Biochemist: The site on this bacterial phage tail protein mixes greasy methionines and prolines with charged side chains. How does a small helical binder cover the first kind while accommodating the second?

The target sequence is: MVDIAWPPDLMPYKVAFYLQSHVGGAESPITRTTKKYGLSAPRWVARLTFRGGYDGMPHLYEPGGFGPRLDSLLADLEGGLNVAVFHDFRRPMPLRPMMIRSSLVLDAADVGDTHITVRGFAPGAVALGLGDYVGGDGRPHIISHSRTIDAGGTVSGAGSIMADGSGAAIIGVRPHISALIPSGTFAQWPVTGRFELVSEDAGQNETEVGQATEYALDFTEKLV

The starting minibinder is: HMDSFDVKQKVWYLVKRAANEKNLKEAKELLKEYKDDEELHAIMMSYVYIVNDERVIEELEDI

Structural biologist: We can compare each design with the parent sequence, meaning the best one so far. All structures and binding effects here are computed, not measured.

Biochemist: Does F5L+R17H in the binder enhance binding?

Structural biologist: No, it greatly reduces predicted binding. The parent's F5 rests on target M11, Y13 and R51, and its R17 forms a salt bridge with target D9. Leucine offers less surface and histidine is mostly neutral, so either mutation could be responsible.

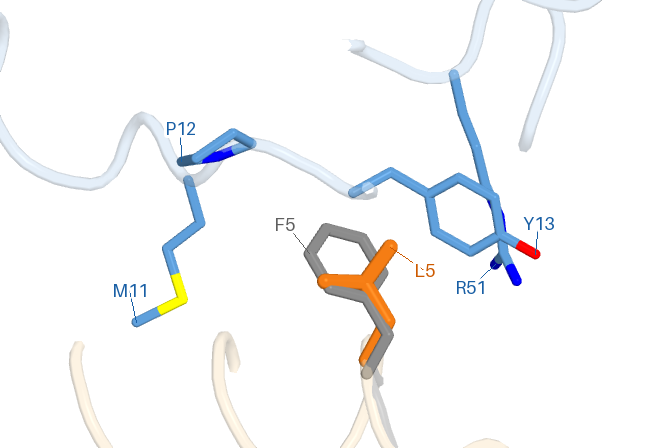
F5L overlaid on the parent's pose, with the old side chain gray, the new one orange, and target M11, P12, Y13 and R51 blue. The close-ups each come from a single predicted structure, whose polar contacts are dashed; some don't hold up in repeat predictions, and the text doesn't count them.

Biochemist: Is binding lower or higher after Q9K?

Structural biologist: Lower, by prediction. Binder Q9 lies against target L60, and a charge may be unwelcome beside that leucine. The design has no reliable bound model to check this against.

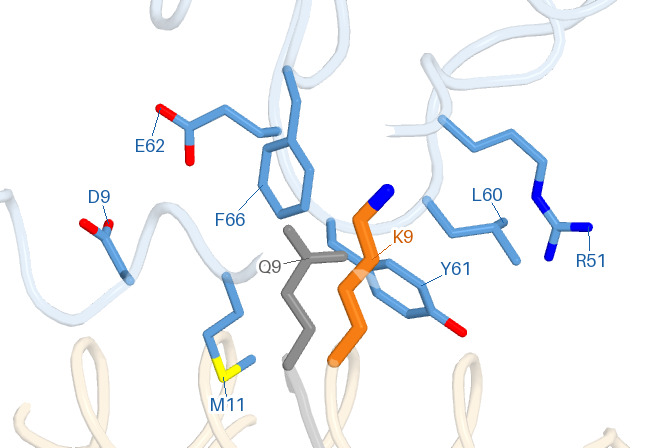
Q9K with target residues including M11, L60, Y61 and E62.

Biochemist: Is Q9R a better binder than the parent sequence?

Structural biologist: No, it is predicted to be much poorer. Arginine's contacts are uncertain, but both long cations fare worse than glutamine, suggesting that the spot by target L60 suits a neutral side chain.

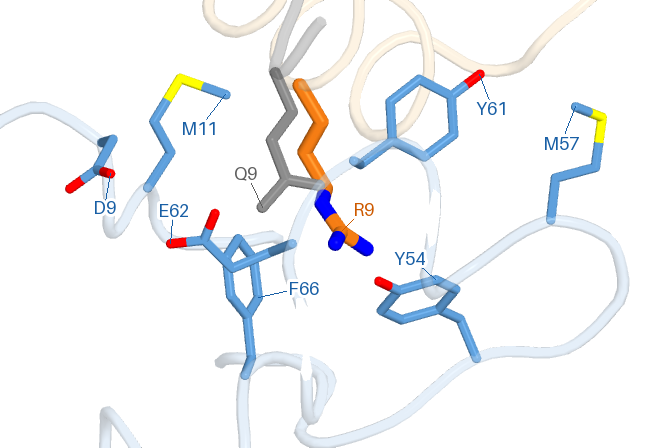
Q9R with target residues including D9, M11, Y61 and E62.

Biochemist: Does E61W sacrifice binding strength?

Structural biologist: Yes, a great deal of predicted strength. Binder E61 pairs with target R101. Tryptophan removes that charge and adds a bulky ring, and without a dependable pose I cannot separate the two effects.

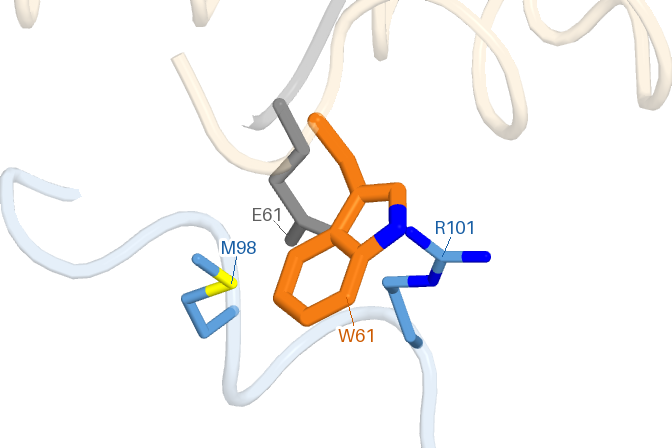
E61W with target M98 and R101.

Biochemist: Does K10L+E61K enhance binding?

Structural biologist: No, computed binding falls sharply. The parent's K10 touches target M57, while its E61 attracts target R101. A lysine at 61 might repel that arginine, although K10L could contribute too.

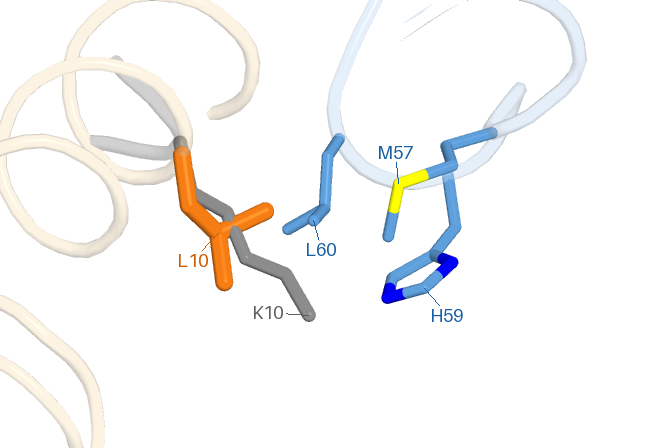
K10L with target M57, H59 and L60.

Biochemist: Is binding lower or higher after Y49R?

Structural biologist: Predicted binding is lower. Y49, on the binder's third helix, lies across target P97, M98 and R101. No clear pose emerges for arginine, which plausibly suits neither the nonpolar pair nor the neighbouring positive charge.

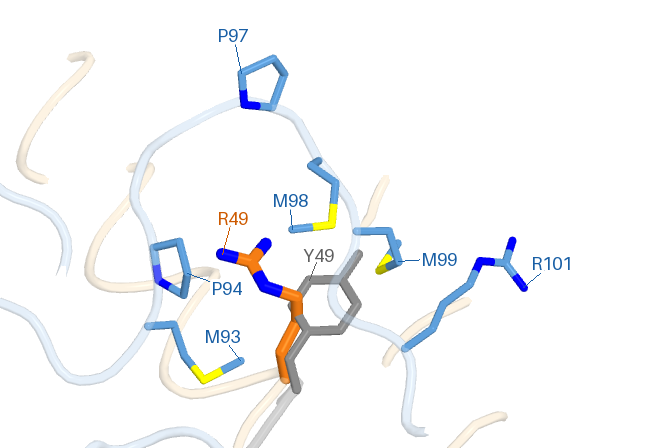
Y49R with target residues including M93, P97, M98 and R101.

Biochemist: Is Y49V+E61A a better binder than the parent sequence?

Structural biologist: Yes, it is predicted to bind better, and it becomes the parent sequence. Binder V49 keeps target P97 and M98 and trades R101 for M93. A61, on the fourth helix, gives up the salt bridge and only grazes target M98, while binder M45 gains contact with target P97 and M98. Smaller side chains may let the binder settle onto this greasy patch, though neither mutation can take the credit alone.

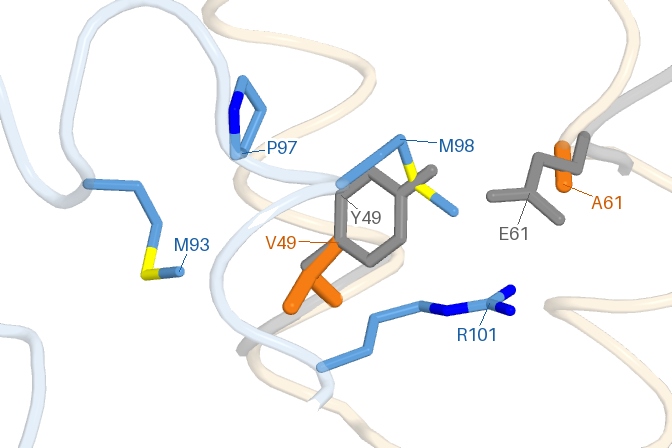
Y49V+E61A with target M93, P97, M98 and R101.

Biochemist: Does F5H+K10L sacrifice binding strength?

Structural biologist: Yes, the predicted loss is large. In this parent, F5 contacts target M11, P12, Y13 and R51, and K10 meets target M57. A smaller, more polar ring may cover the F5 patch poorly, but K10L again comes with a second mutation, so the cause stays open.

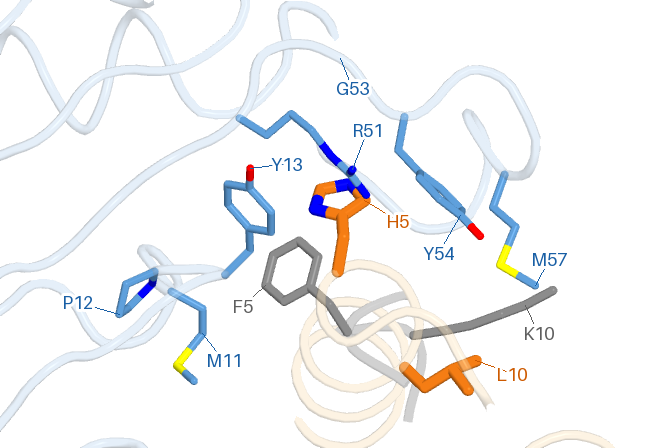
F5H+K10L with target residues including M11, Y13, R51 and M57.

Biochemist: Does M2I+D6N enhance binding?

Structural biologist: No, modelled binding is far weaker. Binder M2 has no consistent target contact, whereas D6 forms a salt bridge with target R51 and touches Y54. Losing that charge seems the likelier cause, although D6N is not isolated.

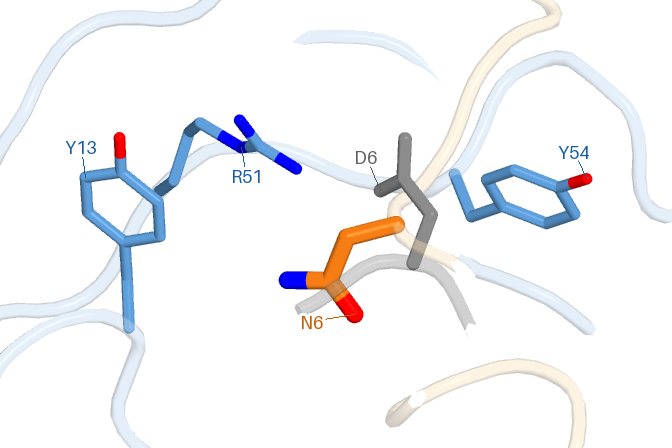
D6N overlaid on the parent's pose, with target Y13, R51 and Y54.

Biochemist: Is binding lower or higher after D3H+Q9V?

Structural biologist: Much lower, by prediction. D3, in the binder's opening loop, also pairs with target R51, and Q9 now hydrogen-bonds to target Y61. Histidine lacks the negative charge and valine's side chain cannot hydrogen-bond, so either loss might matter.

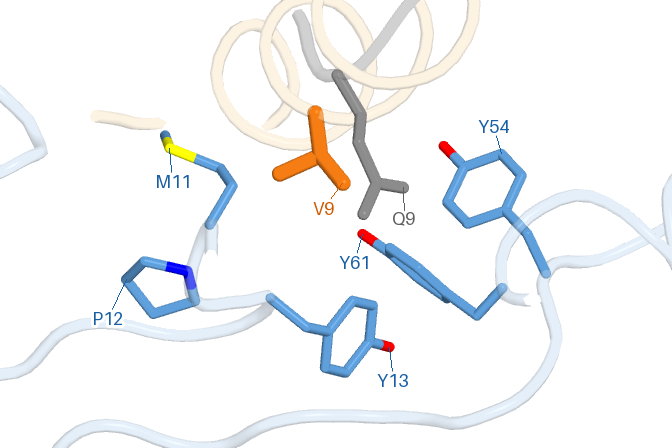
Q9V with target M11, P12, Y13, Y54 and Y61.

Biochemist: Is S46N a better binder than the parent sequence?

Structural biologist: No, it is expected to be far poorer. The binder's small S46 sits against target M93 and P97. A larger polar amide may crowd them, though the design cannot be placed well enough to confirm that.

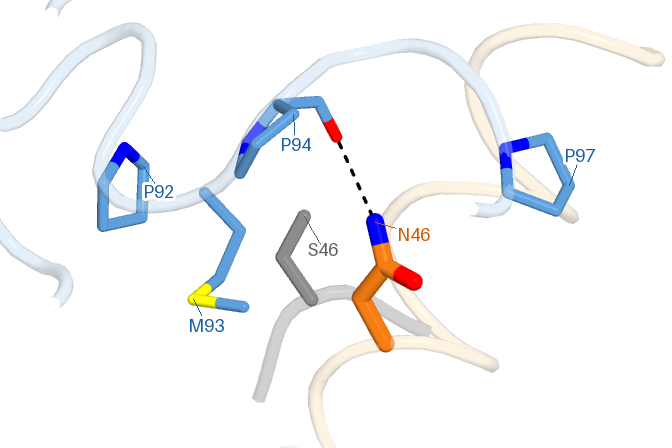
S46N with target P92, M93, P94 and P97.

Biochemist: Does V49R sacrifice binding strength?

Structural biologist: Yes, predicted strength drops steeply. Binder V49 nestles among target M93, P97 and M98, while arginine again yields no trustworthy pose. It now loses to both tyrosine and valine, suggesting that this patch favors an uncharged partner.

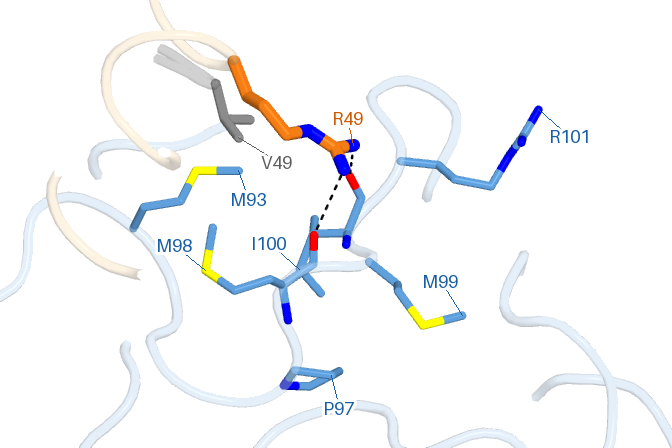
V49R with target residues including M93, P97, M98 and R101.

Biochemist: Does W12G enhance binding?

Structural biologist: No, it greatly reduces predicted binding. Binder W12 covers target M11. Glycine has no side chain to do that, and its flexibility may also destabilize the first helix.

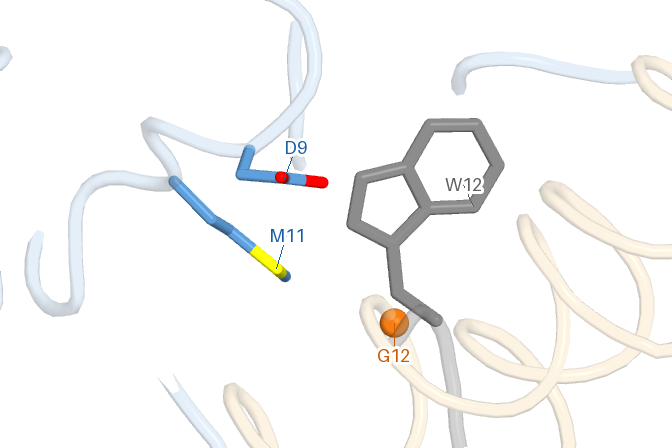
W12G with target D9 and M11.

Biochemist: Is binding lower or higher after M45K?

Structural biologist: Far lower, as computed. Binder M45 leans on target P97 and M98. Lysine is similarly long and flexible, but burying its charge there would probably be costly; where it actually sits is unresolved.

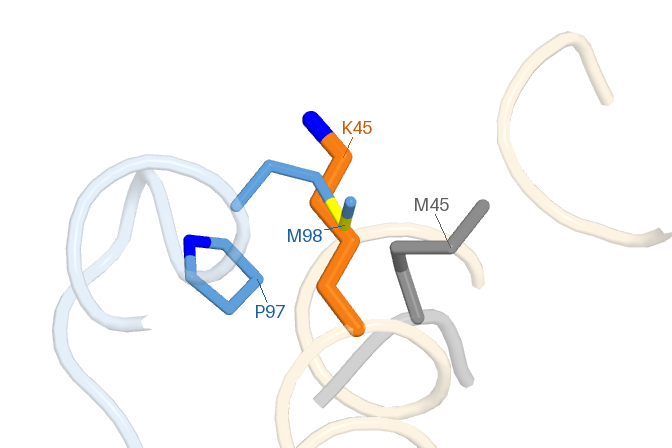
M45K overlaid on the parent's pose, with target P97 and M98.

Biochemist: Is W12F a better binder than the parent sequence?

Structural biologist: Yes, it is the better binder by prediction, and the mutation is carried forward. Where tryptophan touches only target M11, phenylalanine reaches P8, D9 and M11, so the smaller ring seems to fit this loop better. Binder Q9, K16 and A42 gain packing against target H59, D9 and L95, respectively. In exchange, binder D3 and F5 lose contact with target R51, and binder R17 loses its salt bridge to target D9.

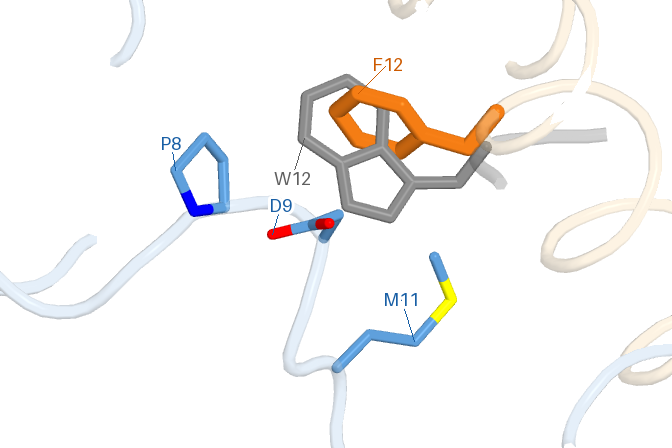
W12F with target P8, D9 and M11.

Biochemist: Does A42Y sacrifice binding strength?

Structural biologist: No, predicted strength improves, and this becomes the parent sequence. Alanine reaches only target L95. Tyrosine spreads over target R91, P92, M93, L95 and P97 and hydrogen-bonds to the M93 backbone. Aromatic rings pack well against prolines, so the wider coverage probably helps. Binder D3 and F5 also regain target R51, and binder I43 meets target P92.

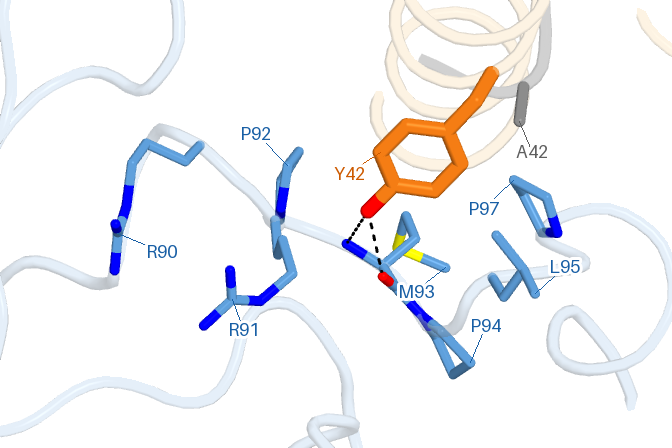
A42Y with target residues including R91, P92, M93, L95 and P97.

Biochemist: Does F5W enhance binding?

Structural biologist: No, it reduces modelled binding. Tryptophan keeps target P12, Y13 and R51 but loses M11, and binder D6 loses its salt bridge to target R51. The larger ring may push this end of the helix out of register.

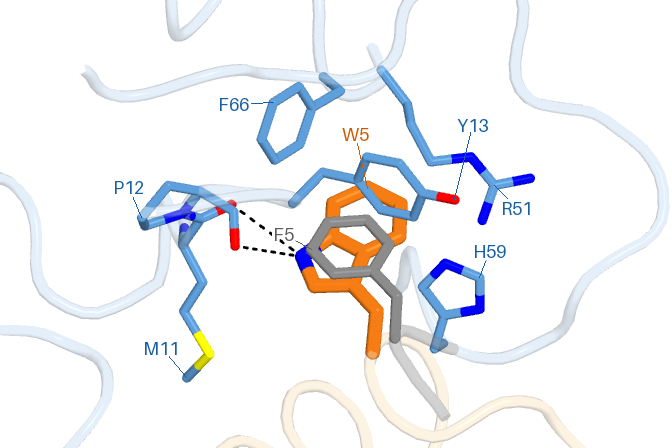
F5W with target residues including M11, P12, Y13 and R51.

Biochemist: Is binding lower or higher after S46A?

Structural biologist: Lower, according to the prediction. Serine touches target M93 in this parent, while alanine touches both M93 and P97. These contacts do not explain the loss.

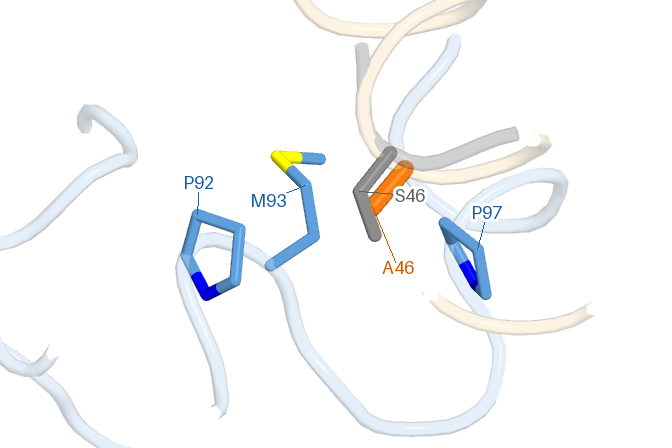
S46A with target P92, M93 and P97.

Biochemist: Which design is best overall?

Structural biologist: W12F+A42Y+Y49V+E61A, which is predicted to bind far better than the start, with a confidently modelled interface.

Its sequence is: HMDSFDVKQKVFYLVKRAANEKNLKEAKELLKEYKDDEELHYIMMSYVVIVNDERVIEELADI

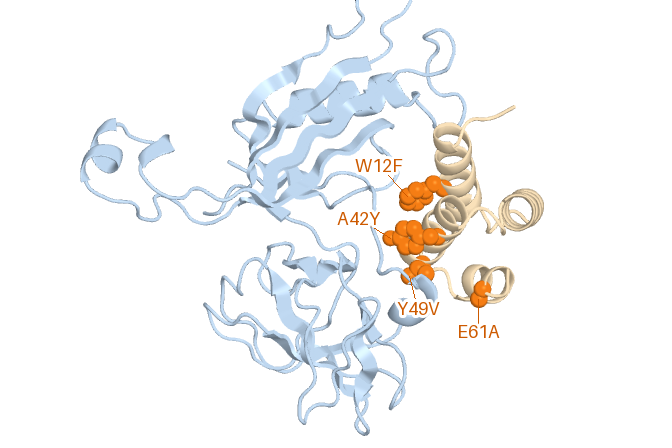
The final complex, with the target pale blue, the binder pale orange, and the side chains of W12F+A42Y+Y49V+E61A as orange spheres.

Biochemist: So what does this target want from a binder?

Structural biologist: The predictions favor well-fitted nonpolar contact on two patches. On the binder's first helix, F5 and F12 cover the target's stretch from P8 to Y13, and phenylalanine beats tryptophan at both. On the third helix, Y42, I43, M45, V49 and I50 cover the target's prolines and methionines from P92 to M98. They favor a broad, hydrogen-bonding aromatic at 42, methionine at 45 and serine at 46, with compact valine at 49 alongside alanine at 61.

Around those patches, the favored design pairs binder D3 and D6 with target R51, binder K16 with target D9, and binder R17 with target E62, while the binder's neutral Q9 hydrogen-bonds to target H59. The predictions argue against positive charge at binder positions 9, 45 and 49, glycine at 12, asparagine or alanine at 46, and tryptophan at 61.